Scientist: The binder covers a mostly helical, largely hydrophobic surface of a carboxymuconolactone decarboxylase-like domain-containing protein from Yersinia. It is a minibinder of 91 residues.

The target sequence is MSAYSAITAQLDNPDRVPTDWQEWVSLVSARINGSLYCLAHHQHNLQQLTEDSALLAALHTGVDQALAAQSTEQISHQLIAVTAELTRAPERFSHQHISPLRAMGLGDKQLLGIIFSAASAGWTNRLRHTLGQTV

The starting design is GFTLEVLDDNPEAQKLAEEFSQYLEDNKSKYPGLKSFELTLDKDGILTIKLYDKDDEEFEFKFDLRKAIGFKDDVFWILEVILRVLFEVRQ

Co-folded model of the target and the binder:
Amino acid sequence: MSAYSAITAQLDNPDRVPTDWQEWVSLVSARINGSLYCLAHHQHNLQQLTEDSALLAALHTGVDQALAAQSTEQISHQLIAVTAELTRAPERFSHQHISPLRAMGLGDKQLLGIIFSAASAGWTNRLRHTLGQTV
Amino acid sequence: GFTLEVLDDNPEAQKLAEEFSQYLEDNKSKYPGLKSFELTLDKDGILTIKLYDKDDEEFEFKFDLRKAIGFKDDVFWILEVILRVLFEVRQ
Repeated sequence: MSAYSAITAQLDNPDRVPTDWQEWVSLVSARINGSLYCLAHHQHNLQQLTEDSALLAALHTGVDQALAAQSTEQISHQLIAVTAELTRAPERFSHQHISPLRAMGLGDKQLLGIIFSAASAGWTNRLRHTLGQTV
Repeated sequence: GFTLEVLDDNPEAQKLAEEFSQYLEDNKSKYPGLKSFELTLDKDGILTIKLYDKDDEEFEFKFDLRKAIGFKDDVFWILEVILRVLFEVRQ
């Protein structure tokens, strides 16, 4: 999607979101939205990028189970938590949901990149679901 | 503010750009950290949104409105989240 590309290119600077973080965000979004294609796709990608097979297995069971199984001091926990909150209840998403990431030293541009990654994943999930229904 | 180039062949993209401008004007008071904004829609349907905080730090976004017409709610959702994260006053 060229809108996704335009957004990503805007944030292509030293604060760009690492690829494995983008895959965690996309996987969580796919799990919550029930997008089976995106779920399989990002699980495959993330298996090649991360050593945390226990977290991947927990996330396969569910987002809340992954959060319960992971230390809050881990960046993966906070990425899952932020993405889940943003996906489930965007109208209540605010600065207090990103405070743990700020405490880990993330700046505004990095936080914006995480938000765009979650939004882009949600948009892709909906588009693929729609195309599957119309064929 | 809002700056508009005429889109001769896509009045829906122009209308959507105007809705973004109206949304920002109507909701500016909810985000005290937001000092000002500028919107520009070019002839290719690319909307550039520039948001400025109280320190004149610029946050720039671009949306391809010709491709986003069917995803209007998603694009407004993204803008609203950005405003809440970056420009809402913390208590």

How do they meet?

Colleague: Every structure and outcome here is a computed prediction, with no assay behind it. The binder's second helix lies across the target's L86, F93, L112, F116, A119 and W123, with the binder's fourth strand alongside. The binder's D74 forms a salt bridge with the target's R126.

Scientist: The first step makes two replacements, E60→A in the fourth strand and V81→F in the second helix. Rate the pair as positive, negative or null for affinity.

Colleague: Negative, by the prediction. The binder's E60 only grazes the target's Q10, while V81 rests against the target's L86 and F93. The variant cannot be placed reliably, so there are no new contacts to read. A phenyl ring may crowd the valine's space, but the two replacements cannot be separated.

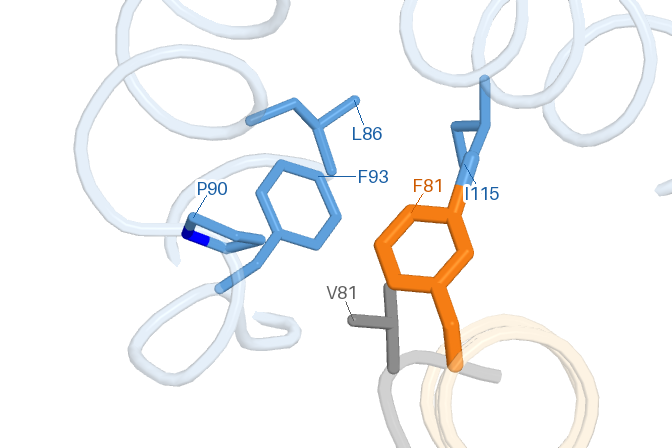
V81→F near the target's L86, P90, F93 and I115, with the old side chain gray, the new one orange and target residues blue. The close-ups each come from a single predicted structure, whose polar contacts are dashed; the text counts only contacts that most of the models share.

Scientist: Summarise the binding consequence of F61→V in the fourth strand with E88→R in the loop after the second helix.

Colleague: Reduced binding is predicted. The binder's F61 lies against the target's L112 and F116, and E88 just brushes the target's S94 and H95. No dependable pose emerges for the variant. Valine may be too short to replace the ring, though the charge reversal could also matter.

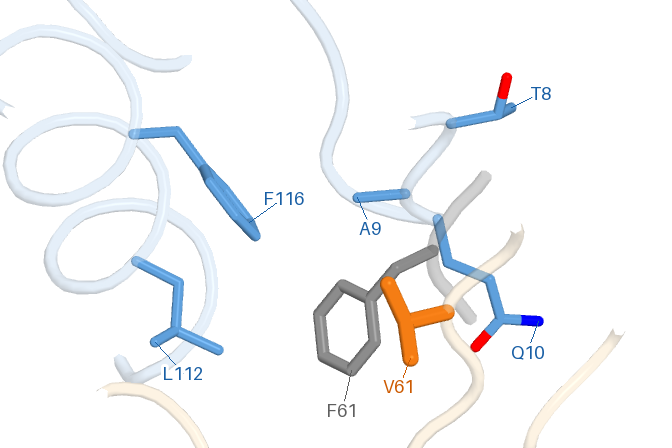
F61→V beside the target's Q10, L112 and F116.

Scientist: Is it true that E60→N alone binds more poorly than the working design, which is still our starting one?

Colleague: No, predicted binding is comparable. The glutamate's faint touch on the target's Q10 disappears, and asparagine finds no lasting partner. Nearby, the target's W123 trades the binder's F71 and V75 for I78. The glutamate's charge seems to contribute little, and the working design stays.

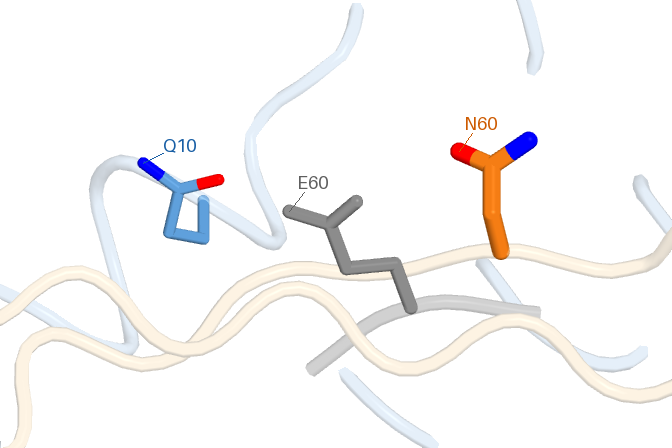
E60→N next to the target's Q10.

Scientist: With Q14→R in the first helix and L65→M in the loop after the fourth strand, would the binder lose grip?

Colleague: No, its predicted grip tightens greatly, and this becomes the working design. Neither position holds a steady contact with the target, before or after. Elsewhere, the binder's I78 gains the target's S120, the binder's L86 exchanges D108 for I115, and V81 leaves F93. The helix may sit differently, but the contacts do not explain so large a gain or say which replacement causes it.

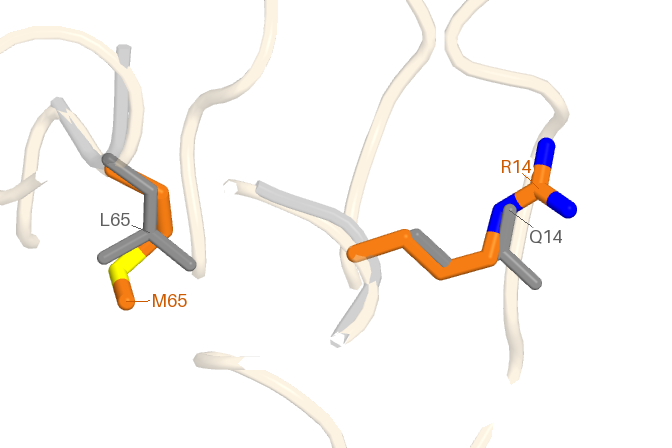
Q14→R and L65→M, with the old binder laid onto the new pose and no target residue near enough to draw.

Scientist: Does binding get worse or better with R90→E, in the binder's closing loop?

Colleague: Much worse, the prediction says. Neither arginine nor glutamate settles against the target. The binder's F63 and A68 lose the target's W123 and K67 loses L127, despite gains such as I78 reaching I7. Why this charge reversal disturbs distant contacts is unclear.

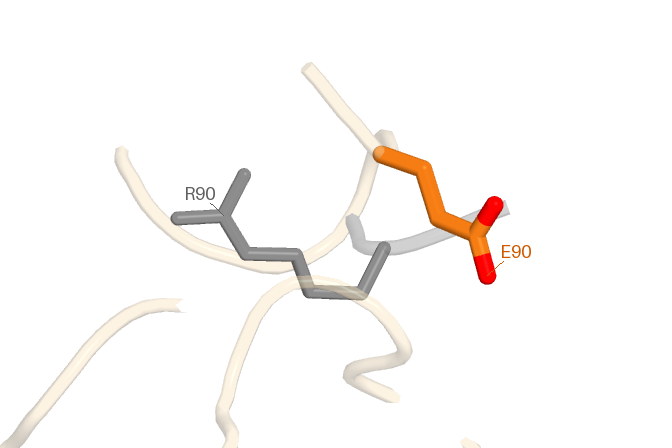
R90→E, with no target residue close enough to show.

Scientist: Would D74→N, in the second helix, leave binding any different from the working design's?

Colleague: Yes, it is predicted to be far weaker. Both side chains lean on the target's W123, but only aspartate makes the salt bridge to the target's R126. Asparagine has nearly the same shape without the charge, which suggests that the charge pairing matters.

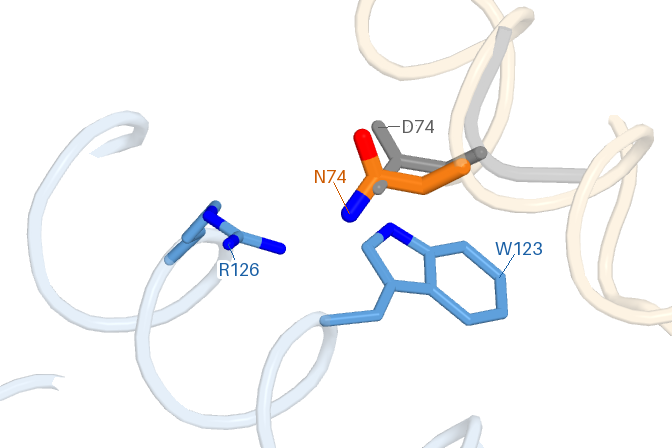
D74→N beside the target's W123 and R126.

Scientist: Rate L86→F, at the end of the binder's second helix, for its effect on affinity.

Colleague: Positive, as computed, and it joins the working design. Leucine touches the target's L112 and I115. Phenylalanine keeps both and also reaches I98 and L111. The larger ring probably fills a hydrophobic hollow more completely, outweighing small losses such as the binder's V85 leaving I115.

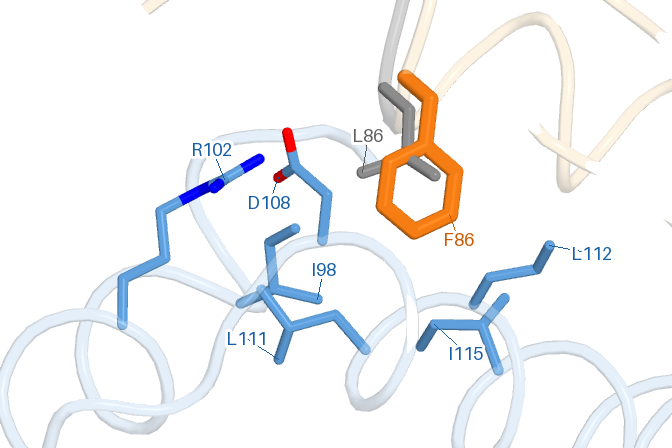
L86→F among the target's I98, L111, L112 and I115.

Scientist: What is the binding consequence of V81→Y, in the same helix?

Colleague: Greatly reduced binding is expected. The binder's valine now sits against the target's L86 and A119, and with tyrosine no trustworthy pose is found. Both aromatics tried here go with that result, this one unaccompanied, so I infer that the space is too tight for a ring.

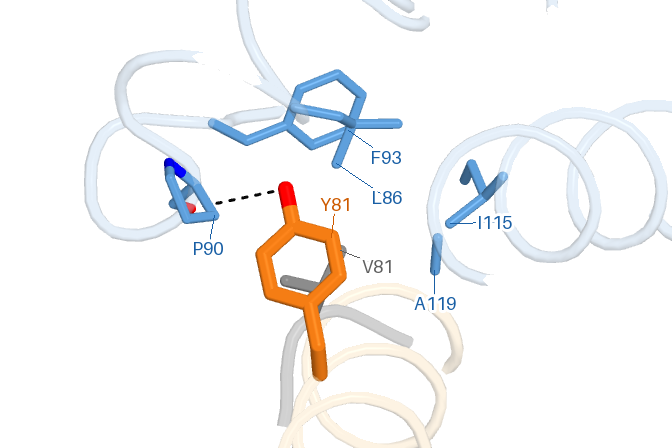
V81→Y near the target's L86, F93, I115 and A119.

Scientist: Does F71→W, in the loop before the second helix, with I82→M inside that helix, bind more poorly?

Colleague: Yes, far more poorly in the prediction. Tryptophan meets the same target residues as phenylalanine: W123, R126, L127 and T130. Methionine keeps isoleucine's contact with L112 and adds I115 and F116. However, the binder's F61 loses L112, I78 loses W123 and F86 loses I98. The new side chains may displace well-seated neighbours, though neither can be blamed alone.

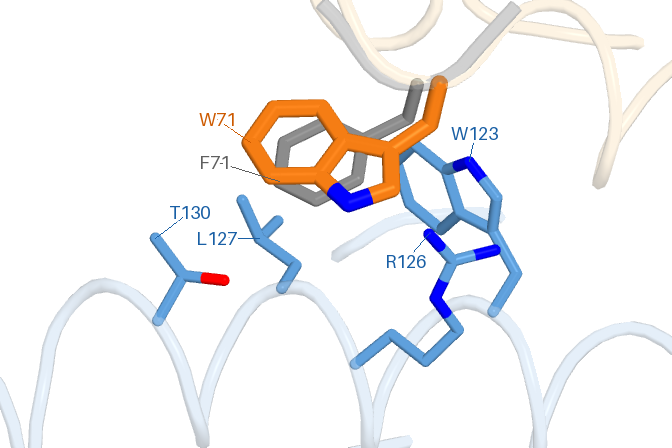
F71→W against the target's W123, R126, L127 and T130.

Scientist: Would the grip loosen with D64→E in the fourth strand together with R90→E?

Colleague: No, the modelled grip tightens, and both are carried forward. The binder's position 64 shifts from grazing the target's A3 to grazing W123, while position 90 still has no steady partner. Those contacts explain little. R90→E alone fares very badly in the earlier design, which lacks F86, so its effect may depend on context, and we cannot simply credit D64→E.

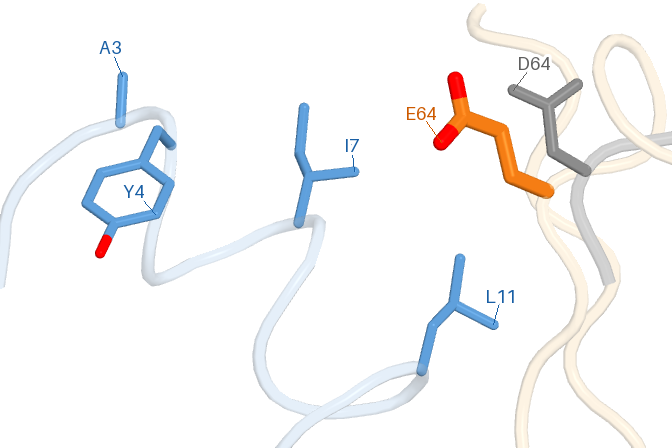
D64→E near the target's A3, Y4, I7 and L11.

Scientist: Is binding worse or better with F59→D, in the fourth strand?

Colleague: Much worse, as predicted against the new working design. The binder's F59 lies on the target's D108 and L112. Aspartate gives up L112 and puts a negative charge beside D108. Lost hydrophobic cover and repulsion are both plausible causes.

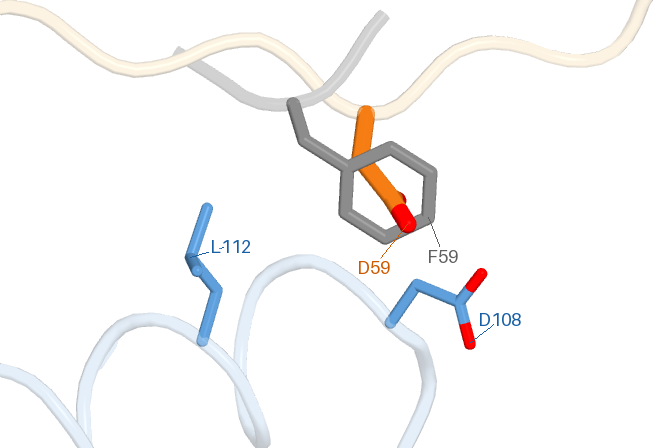
F59→D facing the target's D108 and L112.

Scientist: Would F59→D combined with V75→M, in the second helix, bind any differently from the working design?

Colleague: Yes, far more weakly by computation. Methionine touches the target's W123, just as valine does. This time the aspartate touches L112 and is no longer against D108, while the binder's F61 loses L112. The penalty persists without the close like charges, which points toward the missing ring, although the methionine's share is unknown.

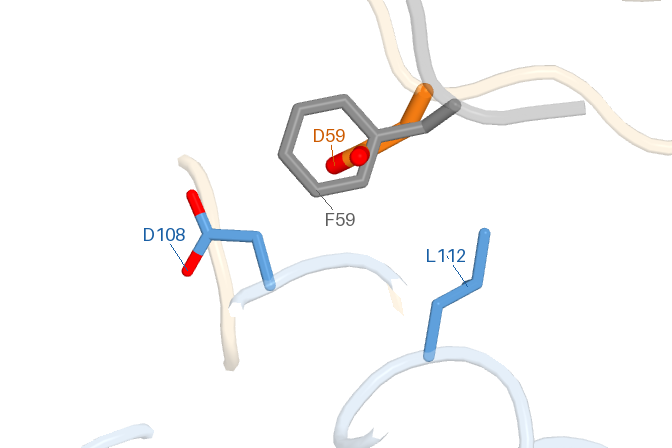
F59→D in the variant that also carries V75→M, with the target's D108 and L112.

Scientist: How do you rate E60→P with E64→M, both in the fourth strand?

Colleague: Strongly negative for predicted affinity. In the working design, the binder's E60 makes a backbone hydrogen bond to the target's Q10. Proline loses that and meets D12, while position 64 leaves W123 to skim A6, I7 and T8. The whole pose shifts, bringing the binder's E58 near the like-charged D12. Proline has no backbone NH and suits strands poorly, so it is a suspect, but it is not tested alone.

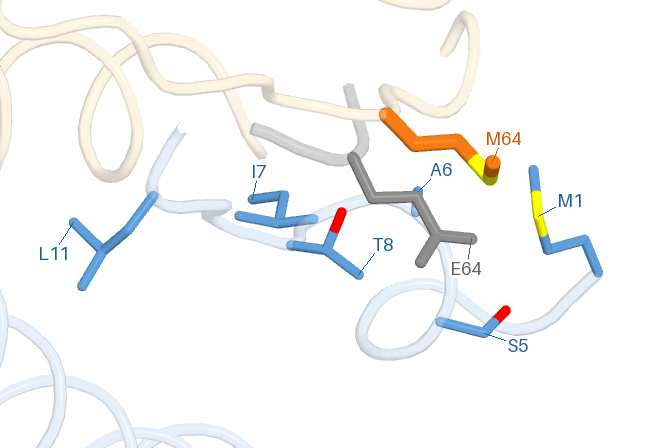
E64→M near the target's A6, I7, T8 and L11.

Scientist: Summarise what happens to binding with E60→F and, in the closing loop, V89→P.

Colleague: Predicted binding is reduced. Phenylalanine lacks the backbone bond to the target's Q10 and only brushes L112, which the binder's F61 loses. Proline has a fainter touch on the target's H95 than valine, although the binder's E90 now reaches it. Either replacement could be unsettling the local fit.

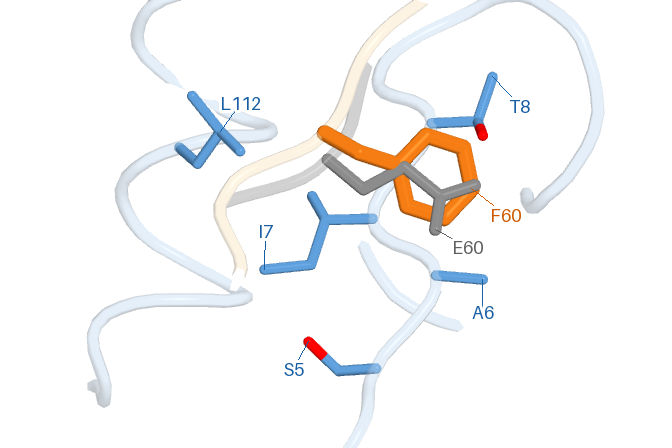
E60→F near the target's A6, I7, T8 and L112.

Scientist: Is it true that F59→Q binds more poorly than the working design?

Colleague: Yes, predicted binding is far poorer. Glutamine hydrogen bonds to the target's D108 but gives up phenylalanine's contact with L112. Since a neutral side chain also fares badly, repulsion cannot be the whole story for aspartate. The common factor appears to be losing the large hydrophobic ring.

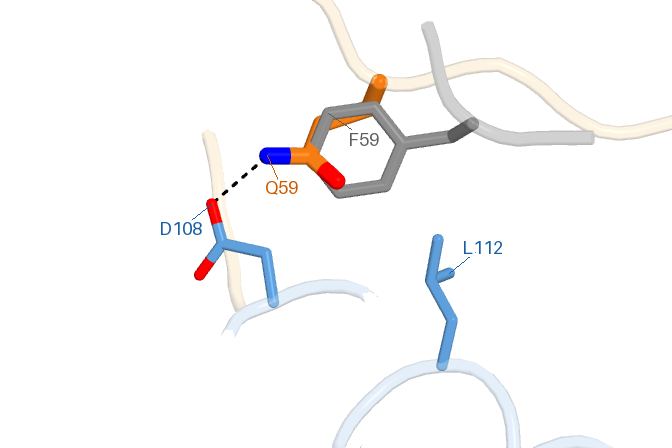
F59→Q beside the target's D108 and L112.

Scientist: With I78→M and V85→F, both in the second helix, would the binder lose grip?

Colleague: Yes, the predicted grip loosens greatly. The binder's I78 nestles among the target's F116, A119, S120 and W123, and V85 among F93, S94, I98 and I115. The variant has no convincing placement. These enclosed sites may need compact, branched side chains, but the pair does not show which one objects.

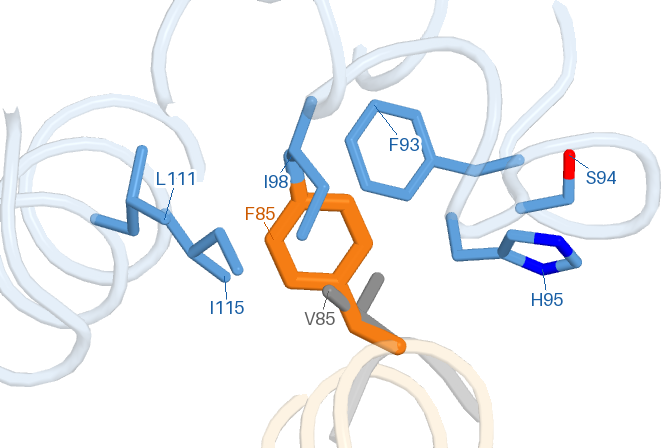
V85→F among the target's F93, S94, I98 and I115.

Scientist: Which design comes out best overall?

Colleague: The one carrying Q14→R, D64→E, L65→M, L86→F and R90→E. It is predicted to bind far better than the start, with a confidently modelled interface.

Its sequence is GFTLEVLDDNPEARKLAEEFSQYLEDNKSKYPGLKSFELTLDKDGILTIKLYDKDDEEFEFKFEMRKAIGFKDDVFWILEVILRVFFEVEQ

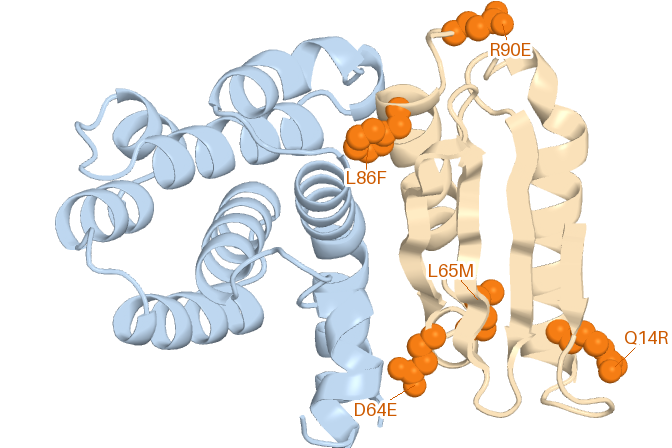
The final complex, with the target pale blue, the binder pale orange and the side chains that differ from the start as orange spheres.

Scientist: So what does this target want from a binder?

Colleague: The predictions favor a hydrophobic helix face matched in size to each site. The clearest evidence is for phenylalanine at binder position 86, against the target's I98, L111, L112 and I115, and for a small side chain such as valine at 81. They also favor phenylalanine at binder position 59 over the target's L112, and a negative charge at 74 opposite the target's R126.

The binder's F61, F71, I78, I82 and V85 seem worth keeping, though they are changed only in pairs. Its F63, V75 and W77 add hydrophobic cover, while R84 and the backbone of E60 hydrogen bond to the target.

The predictions disfavor rings at binder position 81, polar replacements at 59, neutralising 74 and, less certainly, proline in the contacting strand. Positions away from the interface can also shift predicted binding greatly, so each replacement needs judging in the design that will carry it.